The target is the pilus assembly protein PilZ from Sphingomonadaceae.

Target sequence: MSIASALGFRSRPDARQGGSRTRVLLQASLLANGRPMRVHLLDLSGSGALGHGDDPPQPGEIVWLVCKGSEILARTAWVRGNRFGLAFDTALPSAKLGPLLSEGRRALEAGGQTPAFA

Starting binder: SLKALKAQMRELMREFKALVKKYGDENDPNVSAIIIFVEYMLDAGEDGPEGSDPPSEEEMAEAVRLFKRNIEAYVAKKQQ

Co-folded model of the target and the binder:
Amino acid sequence: MSIASALGFRSRPDARQGGSRTRVLLQASLLANGRPMRVHLLDLSGSGALGHGDDPPQPGEIVWLVCKGSEILARTAWVRGNRFGLAFDTALPSAKLGPLLSEGRRALEAGGQTPAFA
Amino acid sequence: SLKALKAQMRELMREFKALVKKYGDENDPNVSAIIIFVEYMLDAGEDGPEGSDPPSEEEMAEAVRLFKRNIEAYVAKKQQ
């Protein structure tokens, strides 16, 4: 059986909440006290995300995560160097989570390439 | 093995970074995103219990194949 690549790159449909995350590549912003910070999301679930930023938030800091037209209230659960974990205040409904997961996986498969038009 | 695949990914990353420098693309956001993700795959599971699971051998093997293809496409585009 040689399906490991597809399974390893795609989230399983029955991934458990809290311990399962889908690997994504999403450009996003954090807004903390009116201060925008550019970040990338590297994994995502209904309850949280893992991000990377050159100027990460502080542990405990409440932020608005702005990604692909969604604004998500989150708490900064941990920070380790340039990586950080966010816990969403309210779990994302499937109608919001699904499109974000699809876009994040699509960007990974395309090698992060998005045509830039000025 | 996972260790061997990570070593291969690190070698590919060195190659990619050298190419990026050669072509002057250090500030390209798409290049930065790829580097950030590959570094995450190399270090996933090191962020403690609140972080992502480490990649399986199968997942890492697919990531290596994908990164090789992306490097090849990058070079082909620069040689047009």

Nothing here was measured experimentally; all structures and binding effects are computational predictions.

In the first trial, I36->M + A44->G gave a predicted affinity that trailed that of the parent (the best design so far). On binder helix 2, I36 had packed against target L42 and H52, whereas methionine lay against H40 and H52. G44 gave up a faint touch on target R23, the binder shifted, and its D47 lost a salt bridge to target R83. The branched isoleucine may have suited L42 better than a flexible methionine.

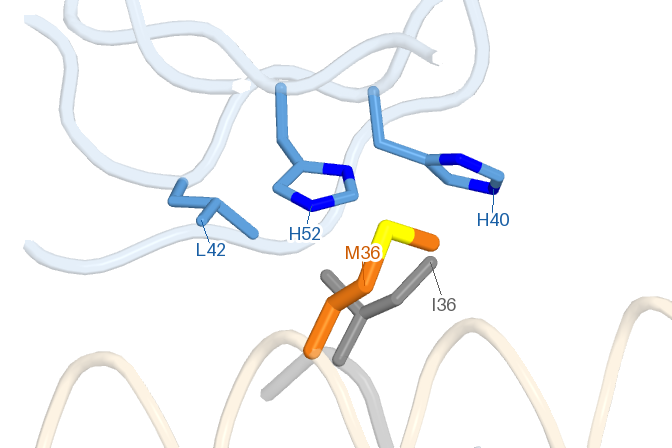
I36->M near target H40, L42 and H52, with the old side chain gray, the new one orange and target residues blue. These views use one predicted model apiece and draw its polar contacts as dashes; the discussion ignores those that don't recur across predictions.

With A33->V + Y40->Q, modelled target engagement was sharply reduced, and no reliable binding mode emerged. Binder A33 had rested on target L25 and H40. Y40, also on helix 2, had hydrogen-bonded to target R23 and D43 while packing against R23, L42 and L50. Glutamine can form hydrogen bonds but has no ring to cover those leucines.

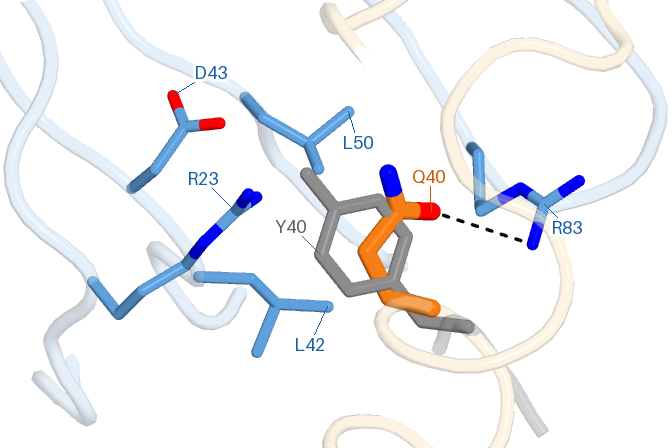
Y40->Q with target R23, L42, D43 and L50.

For Y40->E + E58->R, the computed effect on binding was strongly unfavorable, again leaving the placement uncertain. Binder E58, on helix 3, had made no lasting target contact, so suspicion fell on the tyrosine. Glutamate would remove the ring and bring a negative charge near target D43.

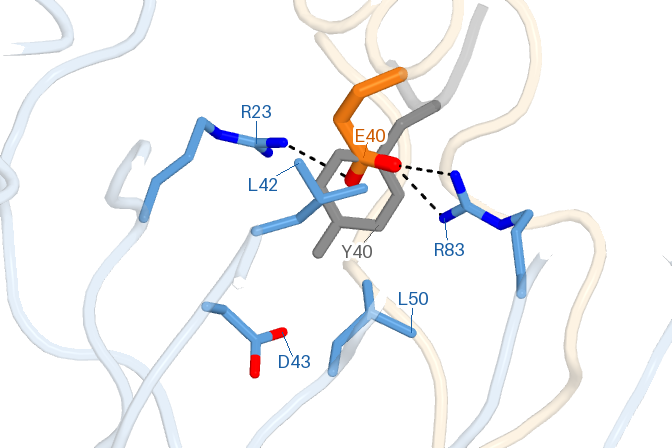
Y40->E with target R23, L42, D43 and L50.

When the binder carried F37->Q + E58->D + L66->E, its predicted affinity fell steeply and the complex became ill-defined. F37 on helix 2 had packed against target R23 and L108, and L66 on helix 3 against target E109. Two hydrophobic contact residues turned polar together, one probably facing a like charge.

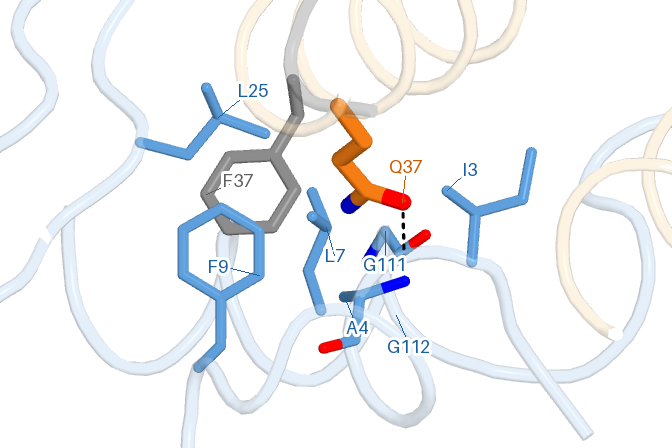
F37->Q with target residues including L25, G111 and G112.

Once I36->N + D53->L + L66->Y were in the sequence, expected affinity was much lower, with no dependable docking. Asparagine would be a poor substitute for I36 against target L42, and tyrosine might crowd target E109. Binder loop residue D53 had hydrogen-bonded to target R23 through the backbone, so the effect of leucine there was unclear.

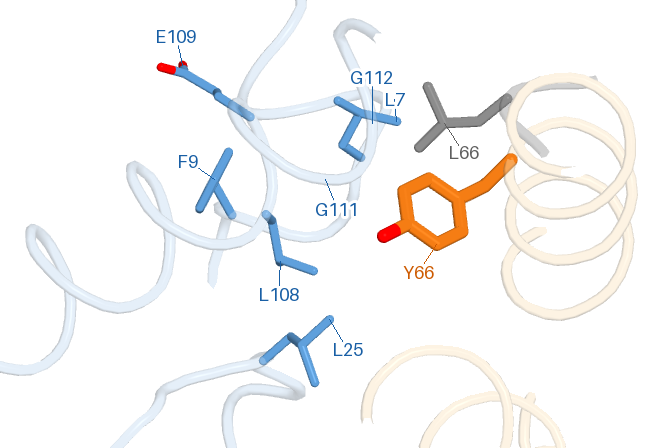
L66->Y with target residues including L108 and E109.

The predicted affinity conferred by E58->Q + E59->I fell far short of the parent's, and the binder found no convincing position. E59 on helix 3 had packed against target R23 and formed a salt bridge with it. Isoleucine cannot pair with that charge, which seemed a likelier cause than the change at the noncontacting E58.

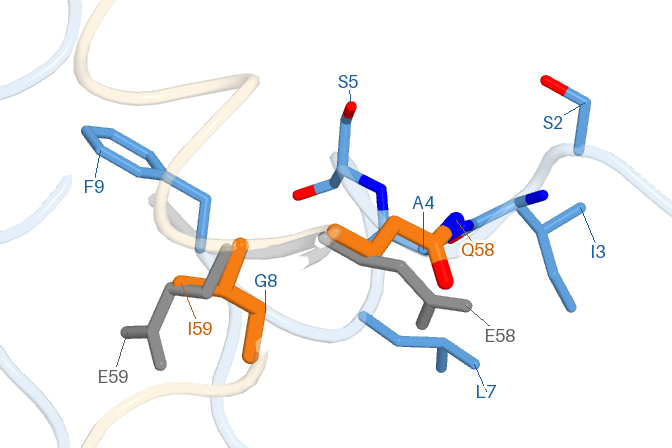
E59->I and E58->Q, laid onto the parent's pose, near target residues including I3, A4 and L7.

With D43->A + D47->P, computed engagement dropped heavily and no trustworthy complex formed. Binder D43, late in helix 2, had formed a salt bridge with target R83. D47, in the following loop, had paired with target R80 and R83 and packed on W78. These arginines probably needed acidic partners, though proline may also have distorted the loop.

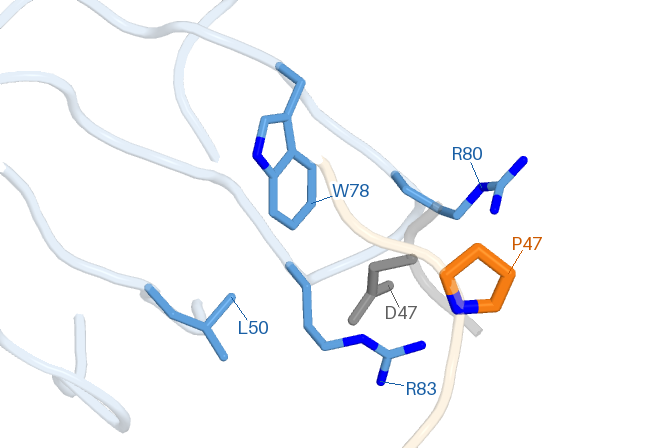
D47->P with target W78, R80 and R83.

For E39->L + M41->F + E58->F, the predicted effect was very unfavorable, and the binding geometry was unresolved. On binder helix 2, E39 had made a backbone hydrogen bond with target R83, and M41 had packed on target R23. Lost charge near R83 or extra bulk beside R23 could have mattered, but the contacts did not single out a cause.

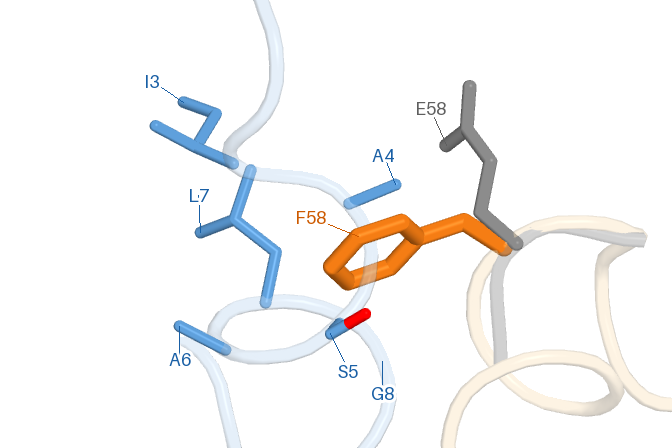
E58->F, laid onto the parent's pose, near target residues including I3, A4 and L7.

When the binder carried N30->S + P49->E, its predicted affinity rose, and this variant became the parent. On helix 2, S30 only grazed target G111 through Q113, where asparagine had hydrogen-bonded to the T114 backbone. In the loop, P49 had made no lasting contact, but E49 formed a salt bridge with target R83.

Nearby, binder D43 now packed on R83 and G48 made a backbone hydrogen bond with R80, while D47 let go of W78 and R83. Binder S52 lost its hydrogen bond to target D43, and N70 settled against target G111. A better fit to the arginines plausibly outweighed the losses, although neither substitution was tried alone.

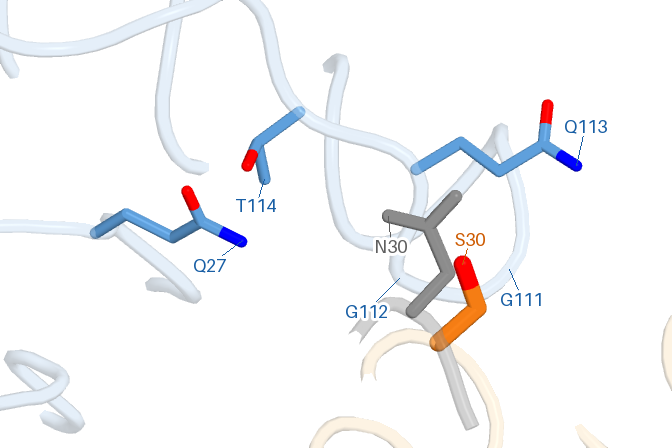
N30->S with target G111, G112, Q113 and T114.

Once S30->L + A33->L + G48->W were in the sequence, expected affinity was far lower, with no credible pose. All were small binder residues made large: S30 beside the target's G111 loop, A33 against L25 and H40, and G48 at R80. Crowding was a reasonable guess, and the binder's loop may also have needed glycine's flexibility.

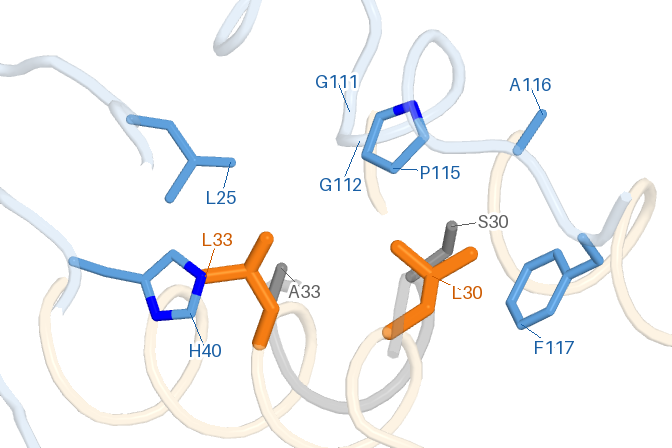
S30->L and A33->L with target residues including L25, H40, G111 and G112.

The modelled affinity conferred by Y40->L + K77->A trailed the parent's badly, and the docking was unreliable. Binder K77, on helix 3, had no persistent target contact. Leucine kept position 40 hydrophobic but could not reproduce the hydrogen bonds to target R23 and D43. Together with the glutamine and glutamate variants, this suggested that the site wanted both ring and hydroxyl.

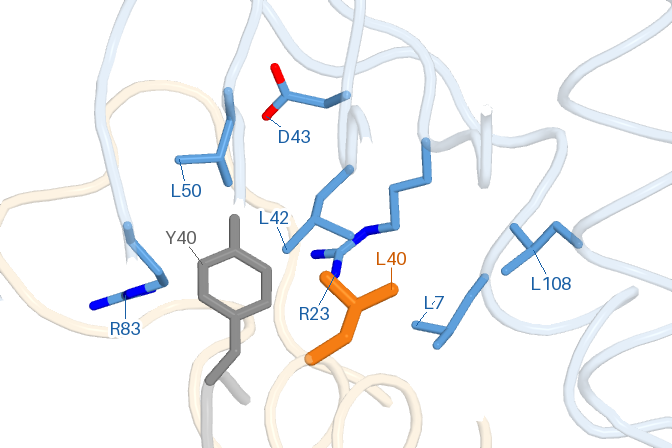
Y40->L with target R23, L42, D43 and L50.

With F37->L + E50->Q, predicted engagement was greatly reduced, leaving no well-defined complex. Binder F37 had spanned target R23, V24 and L108, while loop residue E50 had packed on target W78. Glutamine preserves glutamate's shape, so the smaller, nonaromatic leucine seemed the likelier problem, though the lost charge could have contributed.

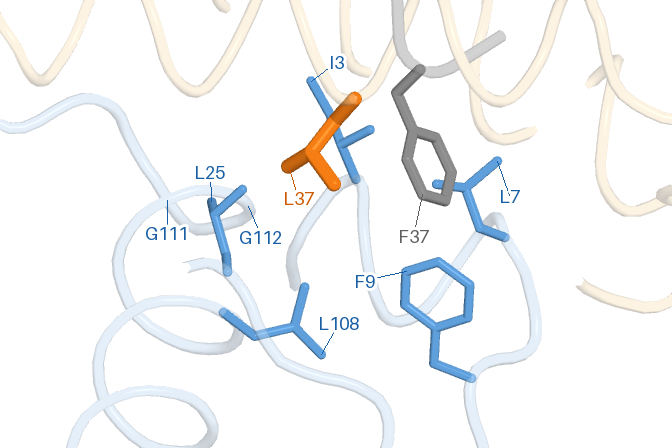
F37->L with target residues including L25, L108 and G111.

For D53->S + L66->I, the computed effect on binding was favorable, and both were carried forward. Binder S53 kept the backbone hydrogen bond to target R23, so that bond did not require an acid. I66 packed on target L108 as well as E109, and F37 gained target L25. Better hydrophobic packing may have offset the loss of binder N70's contact with G111 and the approach of binder E62 to the like-charged target E109.

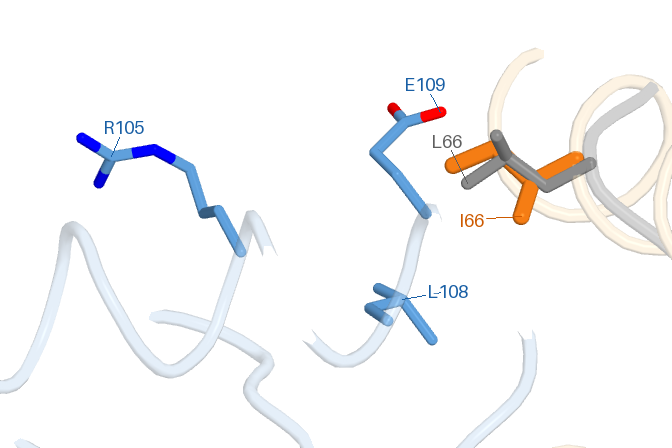
L66->I with target R105, L108 and E109.

When the binder carried A33->I + F37->W, its predicted affinity fell. I33 touched the same target residues as alanine, L25 and H40. W37 kept L108 but lost phenylalanine's contacts with R23, V24 and L25, and binder E39 lost its backbone hydrogen bond with target R83. The added bulk apparently kept helix 2 from seating as well.

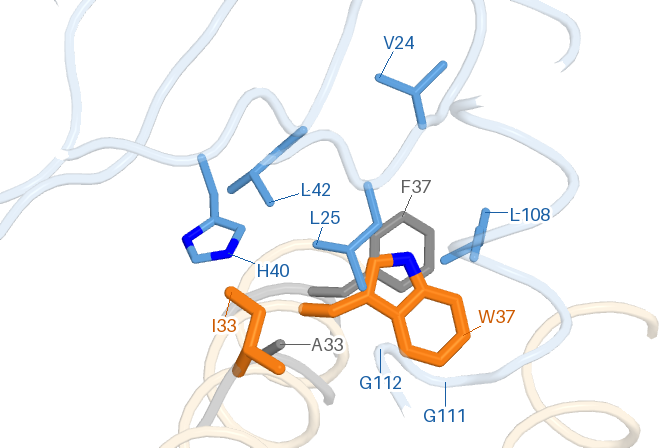
F37->W and A33->I with target V24, L25, H40 and L108.

Once E39->D + A44->D were in the sequence, expected affinity was lower. Binder D39 only brushed target R83, and D44 made no stable contact. Binder E49 lost its salt bridge to R83, G48 its bond to R80, and F37 its packing on L25. New contacts from binder Y40 to R83, D47 to R80 and N70 to the L108 backbone apparently did not compensate. Placement of the acids seemed to matter more than total charge.

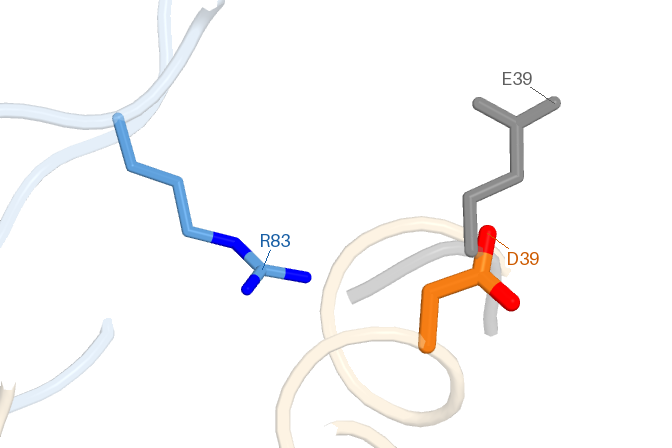
E39->D with target R83.

The predicted affinity conferred by E50->P + V64->I + N70->F exceeded the parent's, and these substitutions were kept. Binder P50 packed on target R80 as well as W78, perhaps stiffening the loop too. On helix 3, F70 packed on target G111, which asparagine had only skimmed; a glycine leaves room for a flat ring. Position 64 stayed out of contact. Binder Y40 gained packing on R23, while A33 lost L25 and F37 lost V24. The credit could not be divided among the substitutions.

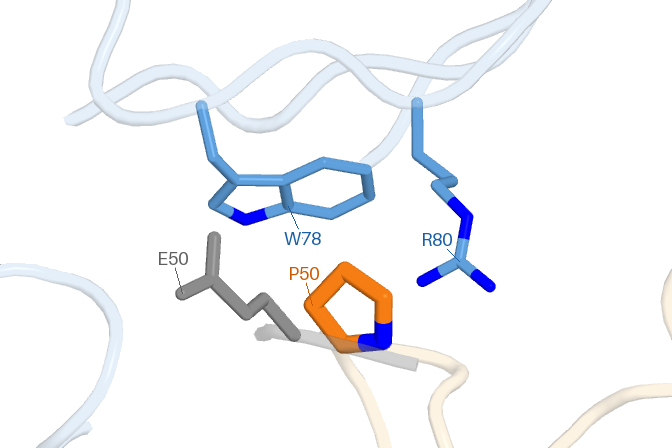
E50->P with target W78 and R80.

That variant was the best overall, with a confidently modelled interface and far better predicted binding than the start. It carried N30->S + P49->E + E50->P + D53->S + V64->I + L66->I + N70->F.

Final binder: SLKALKAQMRELMREFKALVKKYGDENDPSVSAIIIFVEYMLDAGEDGEPGSSPPSEEEMAEAIRIFKRFIEAYVAKKQQ

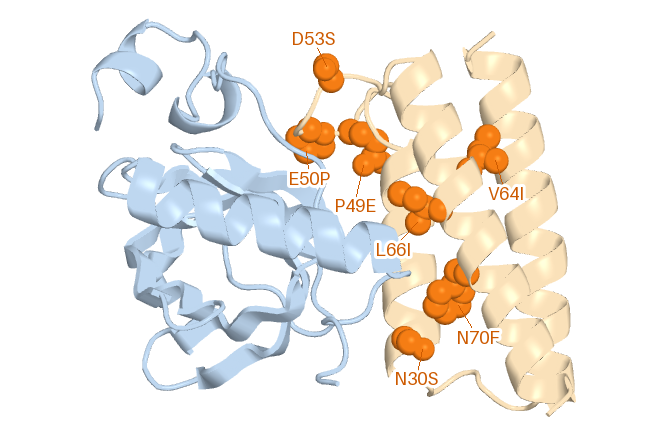
The whole final complex, with the target pale blue, the binder pale orange and side chains that differ from the start as orange spheres.

For this target, the predictions favor a core on binder helix 2: a small A33 against target H40, a branched hydrophobic I36 on L42 and H52, F37 across R23, L25, L42 and L108, and Y40 covering L42 and L50 while hydrogen-bonding to R23 and D43.

Around that core, they favor well-placed acids, with binder D43 and E49 at target R83, E59 at R23 and E62 at R105. In the loop, G48 and S53 supply backbone hydrogen bonds, and P50 packs on target W78 and R80. On helix 3, hydrophobic I66 and F70 cover target L108, E109 and G111.

The predictions argue against replacing binder F37 or Y40, enlarging A33 or G48, shortening E39, or removing the acids that face the arginines. Every trial combined substitutions, so these preferences for individual positions remain inferences.